# Reshaping a nanobody against Erysiphe profilin

The nanobody covered a mostly helical surface of Erysiphe profilin, where small side chains near the N-terminus lay beside aromatic, aliphatic and charged ones near the C-terminus. All structures and binding outcomes described here came from computation, not measurement.

Target sequence: MSWQRALLGSGHVDLATIVGFEDQAIWASSKGFVPSADEIKEIISGLKQTNLDKLRVDGLYIAGERYVLTKSEDRTLIVRKGKEGVVIVKSKKAILIAHYNESMLATNCSFIVEGLADYLEKQGY

Starting nanobody: QVQLVESGGGLVQVGGSLRLSCVVSGSIFSLYIVGWYRQAPGKRREMVADILSAEAIIYAGSVKGRFTISRDNAKKTSYLQMNNVKPEDTGVYYCRLGGRDDYWGQGTQVTVSS

Structure prediction before any mutation:
């Protein structure tokens, strides 16, 4: 699956996971950045905006790490832990989950992930 | 202001080679998917190649094995190496930056002579 490699090769994403939206299966993942089944369900609930109050209080866990919700809009969640964070964008069939480290910027990471989501939708994904 | 400047177009004999270049200014180049598209007279603009990263490249079936796209993020430049060209490769070739924003160059003409 080249889409996870496209994110990593951008220089603005250091860890990435691609999840199928319908089956919630992991299509590709970086080592050490594998969300649990429960974490994937929470991500999907957040993307559907059905648990935002809970997420704002409890945080969102991804691969066992707690992040604070900083943005929820349309098909996108952005969560932070200090100077690093995760951008989550849903395309038609995929959930793109991209981590940026402290040497990277959330805005650049978001631009990359949103752009790939747009590209995937043009391809039917 | 984002600008894309294509170069390297021209006349090439069937079976020959040509290398197109696209130099980009005014943007963070690494944020964009880079592509080469072409338009023959009376036809729709079509994708030739998209490069998302060095290991994430997509080619149109008609050019696979003959064309190679590459990018150099440090130089903000993309290249399209065209080998073994055919008459159907004739057209105006456009460089594209794709992302949340789309930018297009003005195009460079490639004409394959028999």
């Amino acid at each position: 699956m080249s889409w996870q490699r496209a994110l990593l090769g951008s220089g603005h994403v250091d860890l990435a996971t691609i999840v199928g939206f319908e089956d919630q299966a992991i299509w590709a993942s970086s080592k050490g950045f594998v969300p649990s089944a429960d974490e994937i369900k929470e991500i999907i609930s957040g993307l559907k905006q059905t648990n935002l109050d809970k997420l704002r209080v409890d945080g969102l866990y991804i691969a066992g790490e707690r992040y604070v919700l900083t943005k929820s809009e349309d098909r996108t969640l952005i969560v932070r832990k200090g100077k690093e964070g995760v951008v989550i964008v849903k395309s038609k069939k995929a959930i793109l989950i991209a981590h940026y480290n402290e040497s990277m910027l959330a805005t650049n990471c978001s631009f990359i992930v949103e752009g790939l989501a747009d590209y995937l939708e043009k391809q039917g994904y | 202001q984002v600008q894309l400047v294509e170069s390297g177009g021209g006349l090439v004999q069937v079976g020959g080679s040509l290398r197109l270049s696209c130099v980009v200014s005014g943007s963070i180049f690494s944020l964009y998917i880079v592509g080469w598209y072409r338009q023959a007279p009376g036809k729709r603009r079509e994708m030739v190649a998209d490069i998302l990263s060095a290991e994430a490249i997509i080619y149109a079936g008609s050019v696979k094995g003959r064309f190679t796209i590459s990018r150099d993020n440090a130089k903000k430049t993309s290249y399209l190496q065209m080998n073994n060209v055919k008459p159907e490769d004739t057209g105006v070739y456009y460089c594209r930056l794709g992302g949340r924003d789309d930018y297009w160059g003005q195009g460079t003409q490639v004409t394959v002579s028999s």

Numbering runs sequentially along each chain and follows no antibody scheme. At the start, the binder's CDR1 placed L31 against target H12, N108, F111 and I112, and Y32 against F111. CDR2 spanned target R5, A6 and G9, while binder I33, D50, L52 and I58 gathered around target Y119. From CDR3, R100 formed salt bridges with target E114 and D118.

Each variant carried a binder substitution and was compared with the working design, meaning the best design up to that point.

## 1. D50Y

My read on D50Y was a large loss in predicted affinity. The CDR2 aspartate had touched and hydrogen-bonded to target Y119, whereas the tyrosine variant could not be placed reliably on the target. A bulky ring probably could not stand in for that short polar group.

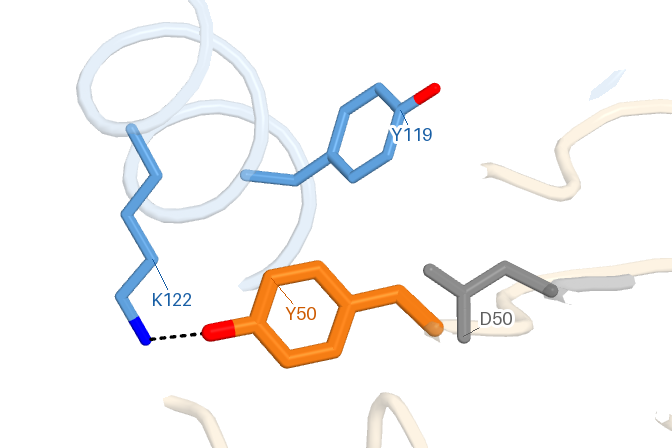
D50Y with target Y119 and K122, showing the old side chain in gray, the new one in orange and target residues in blue. Dashes in these pictures mark polar contacts in a single prediction; a bond that most other predictions lack is treated as absent in the text.

## 2. S53F

Here S53F raised predicted binding. The CDR2 serine had rested against target G9, while phenylalanine reached A6, S10 and I112, plausibly covering nonpolar surface across both helices. Binder A54 also gained contact with target G9, and binder R100 with target G115. S53F entered the working design.

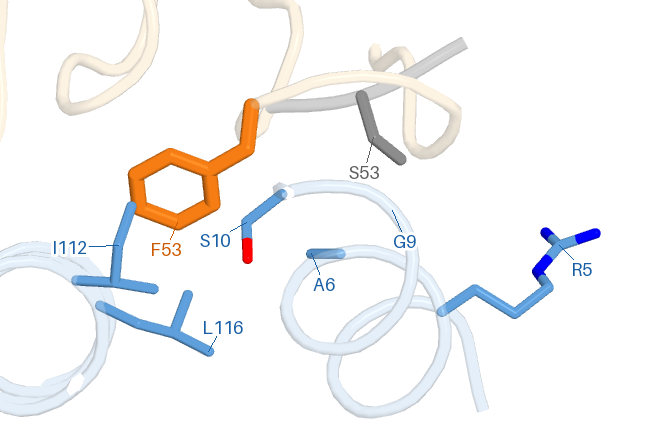
S53F with target A6, G9, S10 and I112.

## 3. G98Q

For G98Q, the direction of predicted binding was upward. Glycine had made no lasting contact from this CDR3 position. Glutamine lay against target Y119 and hydrogen-bonded to K122, suggesting that its length and polar tip suited the site. Although binder R100 lost touch with target G115, G98Q was carried forward.

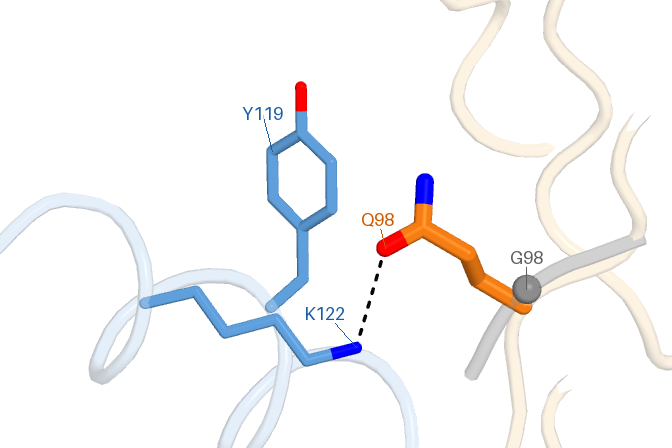
G98Q with target Y119 and K122.

## 4. L52F

I read L52F as making no real difference to predicted affinity. In CDR2, phenylalanine kept leucine's contacts with target A6 and Y119 and added M1, W3 and L116. However, binder I58 parted from target Y119, perhaps offsetting the additions. Leucine stayed.

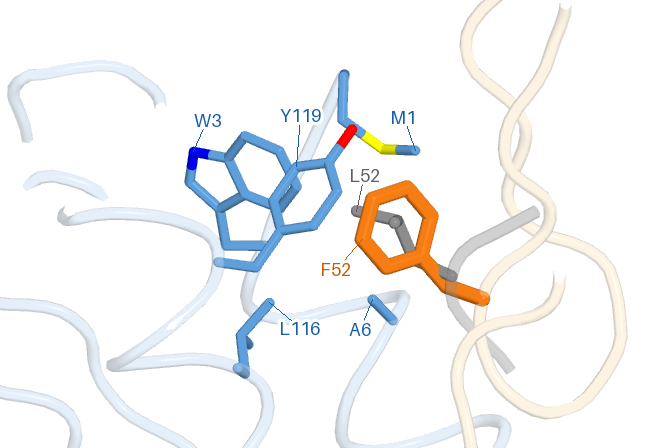
L52F with target M1, W3, A6, L116 and Y119.

## 5. L31V

Here L31V lowered predicted binding. Like leucine, valine touched target H12, N108, F111 and I112 from CDR1, so the local contacts did not explain the decline. Elsewhere, a salt bridge between binder D102 and target K122 disappeared. The variant was set aside.

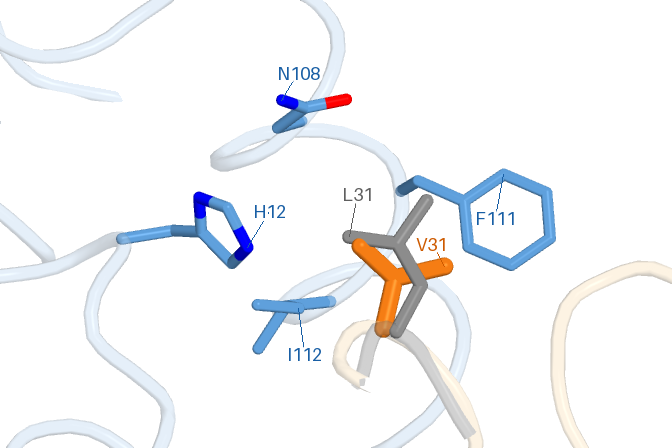
L31V with target H12, N108, F111 and I112.

## 6. R96F

With R96F, predicted binding showed no real movement. The CDR3 arginine had held its positive charge near target K122, which phenylalanine only grazed. Any relief from repulsion may have been balanced by the loss of binder Q98's hydrogen bond to that lysine. The working design kept arginine.

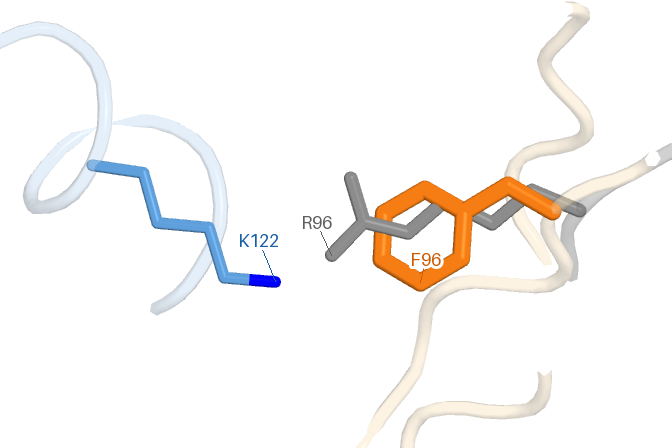
R96F with target K122.

## 7. L52Y

My reading of L52Y was a steep drop in predicted affinity. Tyrosine retained target A6 and Y119 and added W3 and L116, but binder I58 lost target Y119 and binder Q98 lost its hydrogen bond to target K122. Since phenylalanine had been tolerated, the added hydroxyl probably fitted these largely nonpolar surroundings poorly.

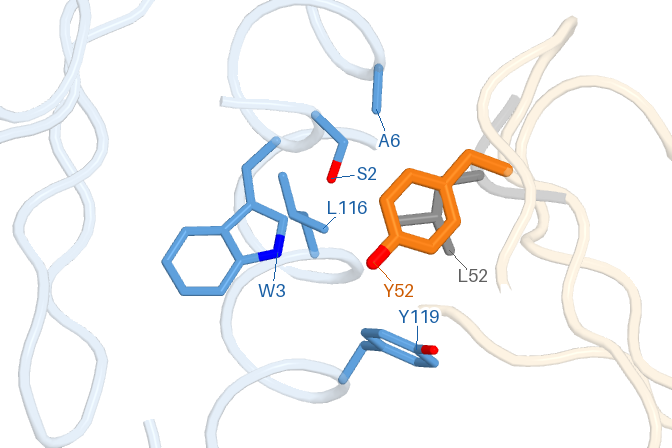
L52Y with target W3, A6, L116 and Y119.

## 8. D50F

Here D50F sharply lowered computed binding. Phenylalanine could not reproduce aspartate's hydrogen bond to target Y119, and no dependable bound arrangement emerged. Both aromatic replacements had now fared badly, although they could not separate the cost of added bulk from that of removing the carboxylate.

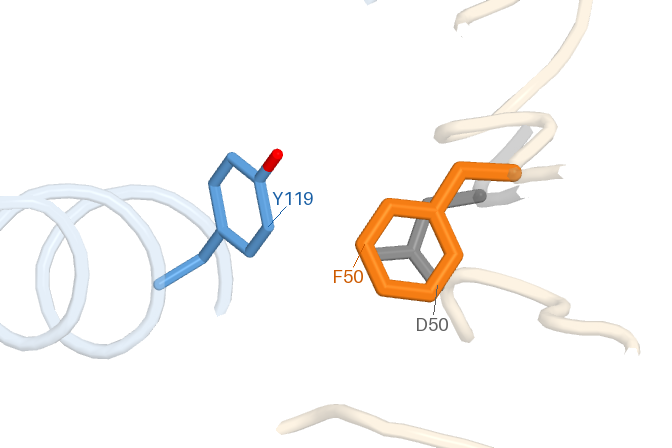
D50F with target Y119.

## 9. Y32I

For Y32I, predicted binding went steeply downward. The CDR1 tyrosine had leaned against target F111, whereas isoleucine found no consistent partner, and neighboring binder L31 lost target N108. A branched aliphatic group apparently could not replace the contact between aromatic rings.

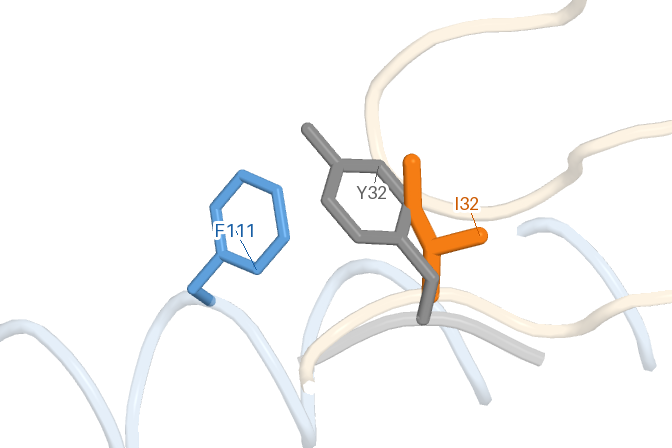
Y32I with target F111.

## 10. F53Y

My read on F53Y was essentially unchanged predicted affinity. Tyrosine preserved the ring's contacts with target A6, S10 and I112 and added hydrogen bonding to the backbone of I112 and L116. Binder D102 lost its salt bridge to target K122. That loss, or the cost of taking a hydroxyl out of water, may have cancelled any benefit. Phenylalanine remained.

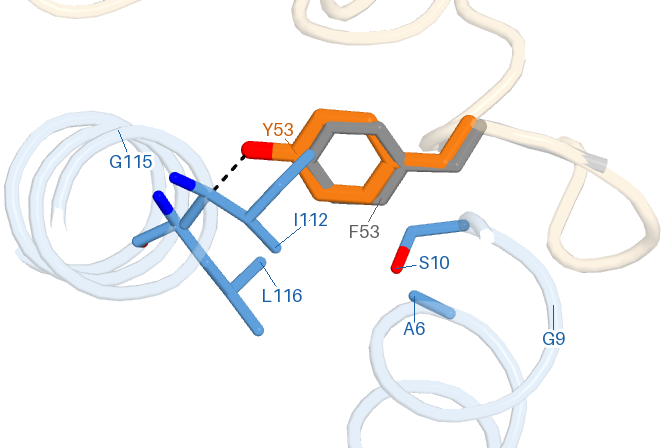
F53Y with target A6, S10, I112 and L116.

## 11. F53V

Here F53V greatly weakened modelled binding. Valine still met target S10 and I112 but lacked phenylalanine's contact with A6, which binder A56 also lost. The shorter side chain seemed unable to fill the space, despite being hydrophobic.

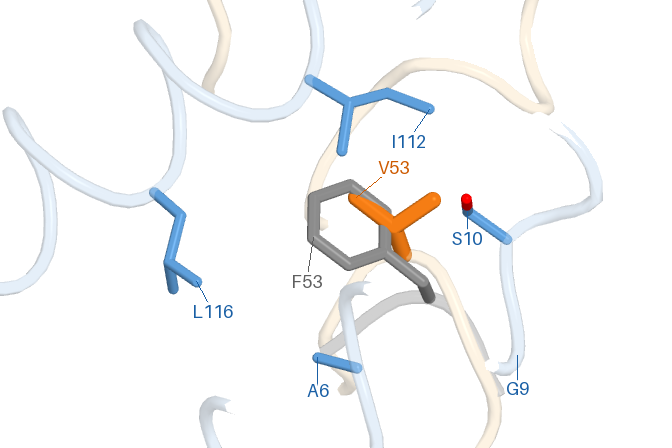
F53V with target A6, S10 and I112.

## 12. F53Q

The predicted direction for binding with F53Q was sharply downward. Glutamine kept target S10 and I112 but gave up A6, as did binder A56. Target K122 also lost its hydrogen bond from binder Q98 and its salt bridge with binder D102. A flexible polar chain appeared to be a poor substitute for a broad ring.

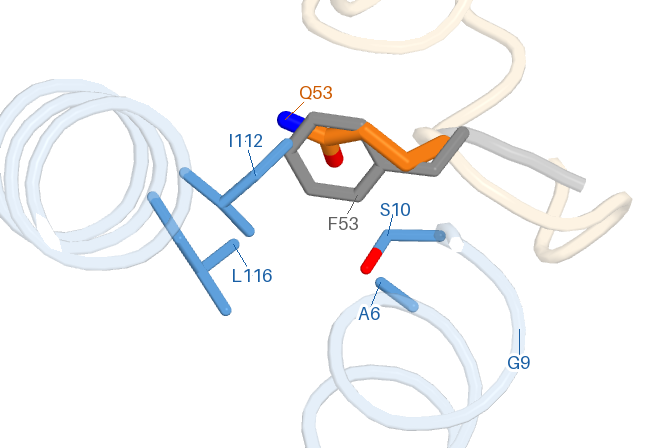
F53Q with target A6, S10 and I112.

## 13. L52N

I read L52N as a large loss in expected affinity. Leucine had sat against target A6 and Y119, but with asparagine the binder's placement became uncertain, leaving no contacts to interpret. Together with the earlier substitutions here, this suggested a need for a fully nonpolar side chain.

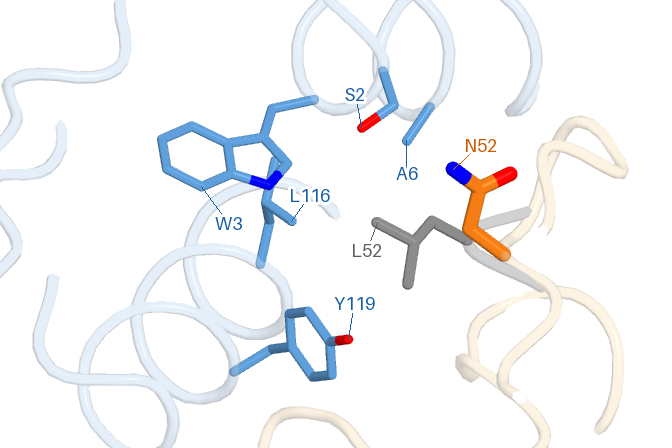
L52N with target W3, A6, L116 and Y119.

## 14. Y32F

Here Y32F kept predicted binding steady. Phenylalanine met target F111 as tyrosine had. Set beside the isoleucine result, this implied that the ring mattered and the hydroxyl was dispensable. The working design retained tyrosine.

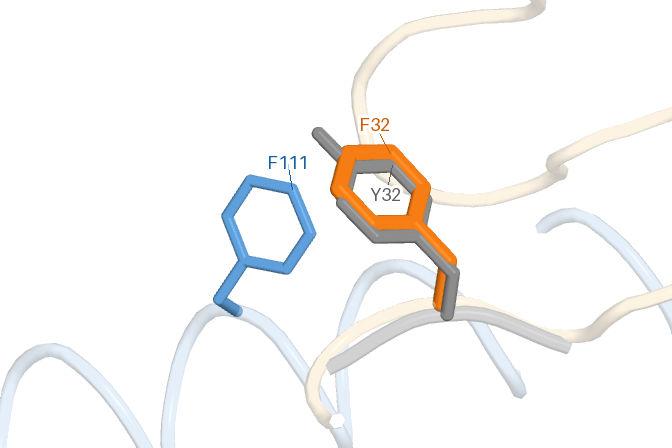
Y32F with target F111.

## 15. L31Q

For L31Q, computed binding stayed about level. Glutamine held target F111 and I112 but released H12 and N108. Meanwhile, binder R100 regained target G115 and binder I58 lost target Y119. The contacts did not clearly explain why glutamine was tolerated when valine was not, though valine's branching near the backbone may have mattered. Leucine was kept.

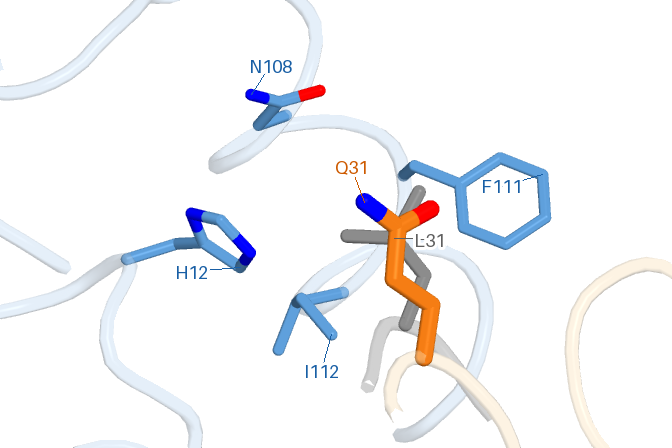
L31Q with target H12, N108, F111 and I112.

## 16. A56V

My read on A56V was a gain in predicted affinity. The CDR2 alanine had touched target S2 and A6, and valine added R5, while binder F53 now reached target L116. A little more nonpolar bulk probably seated the loop more snugly against the N-terminal helix. A56V joined the working design.

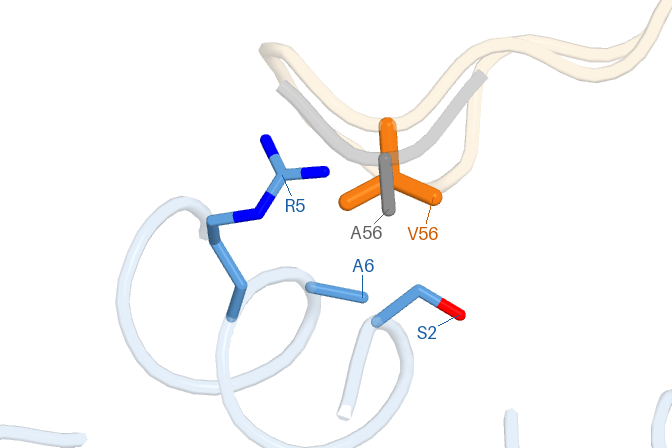
A56V with target S2, R5 and A6.

## 17. F53L

Here F53L reduced predicted binding. Leucine maintained contact with target A6, S10 and I112 but fell short of L116. It seemed to supply suitable nonpolar chemistry without the ring's reach or flat face, and it was not adopted.

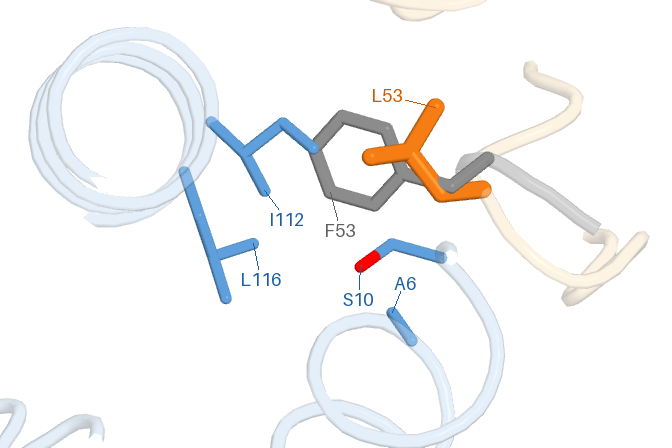
F53L with target A6, S10, I112 and L116.

## 18. F53N

With F53N, modelled binding moved far downward. Asparagine exchanged the ring's contacts with target A6, S10, I112 and L116 for a hydrogen bond to the A6 backbone and contact with G9. Binder A54 lost target G9, binder V56 lost target S2, and binder Q98 lost its hydrogen bond to target K122. The new polar bond apparently could not repay the lost packing.

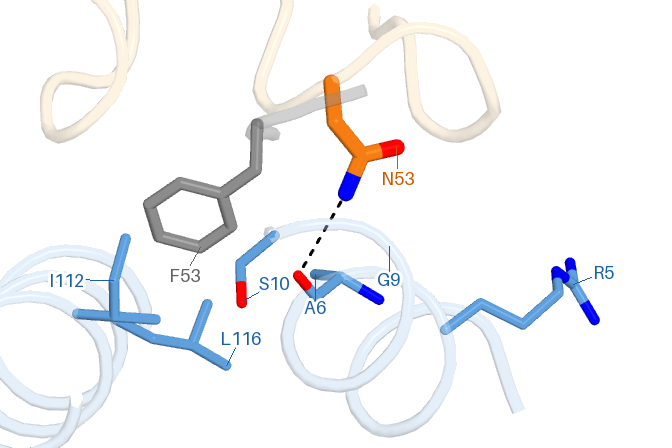
F53N with target A6, G9, S10, I112 and L116.

## 19. Q98W

I read Q98W as a loss in predicted affinity. Tryptophan lay against target Y119 and K122 but lacked glutamine's hydrogen bond to the lysine. An amide that can accept such a bond probably suited this site better than a large ring, and glutamine stayed.

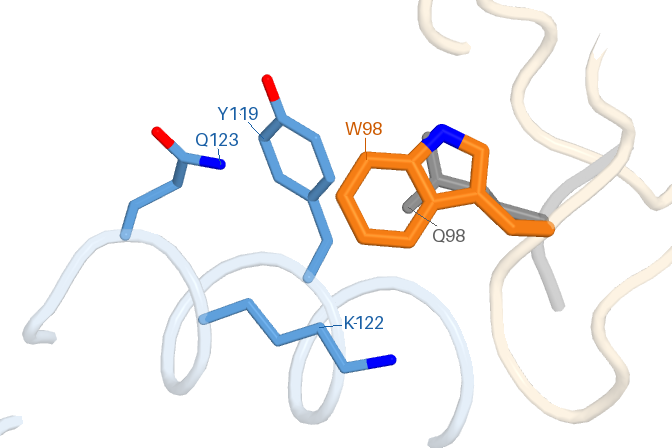
Q98W with target Y119, K122 and Q123.

## The resulting design

The best design overall carried S53F+A56V+G98Q and was predicted to bind far better than the starting nanobody, with a confidently modelled interface.

Final nanobody: QVQLVESGGGLVQVGGSLRLSCVVSGSIFSLYIVGWYRQAPGKRREMVADILFAEVIIYAGSVKGRFTISRDNAKKTSYLQMNNVKPEDTGVYYCRLQGRDDYWGQGTQVTVSS

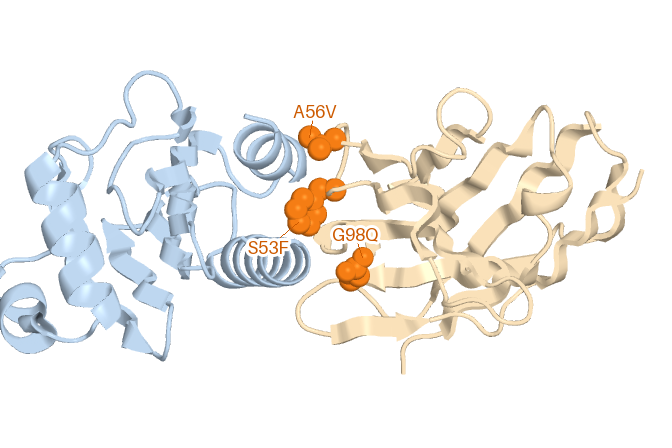
The whole final complex, with the target in pale blue, the binder in pale orange and the side chains of S53F+A56V+G98Q as orange spheres.

## What this surface wanted from a binder

The predictions favored an aromatic ring at binder position 53, where phenylalanine spanned target A6, S10, I112 and L116. Tyrosine served about equally well, leucine less well, and valine, glutamine and asparagine far less well. They also favored valine over alanine at binder position 56, against the N-terminal helix, and glutamine over glycine or tryptophan at 98, beside target Y119 and K122.

Around target Y119, the models preferred to keep binder D50, with its hydrogen bond, and a nonpolar leucine or phenylalanine at 52. Against target F111, they called for an aromatic ring at binder position 32 and accepted leucine or glutamine at 31. Binder I33 and I58 also touched target Y119, and binder R100 and D102 supplied salt bridges, but none of these positions was varied.

The choices to avoid, according to the predictions, were rings at binder position 50, polar groups at 52, small or amide side chains at 53, valine at 31 and isoleucine at 32. Extra contacts alone did not ensure better predicted binding. Each favored substitution enlarged a small residue so that it reached nearby target surface, while leaving the established contacts with target F111 and Y119 in place.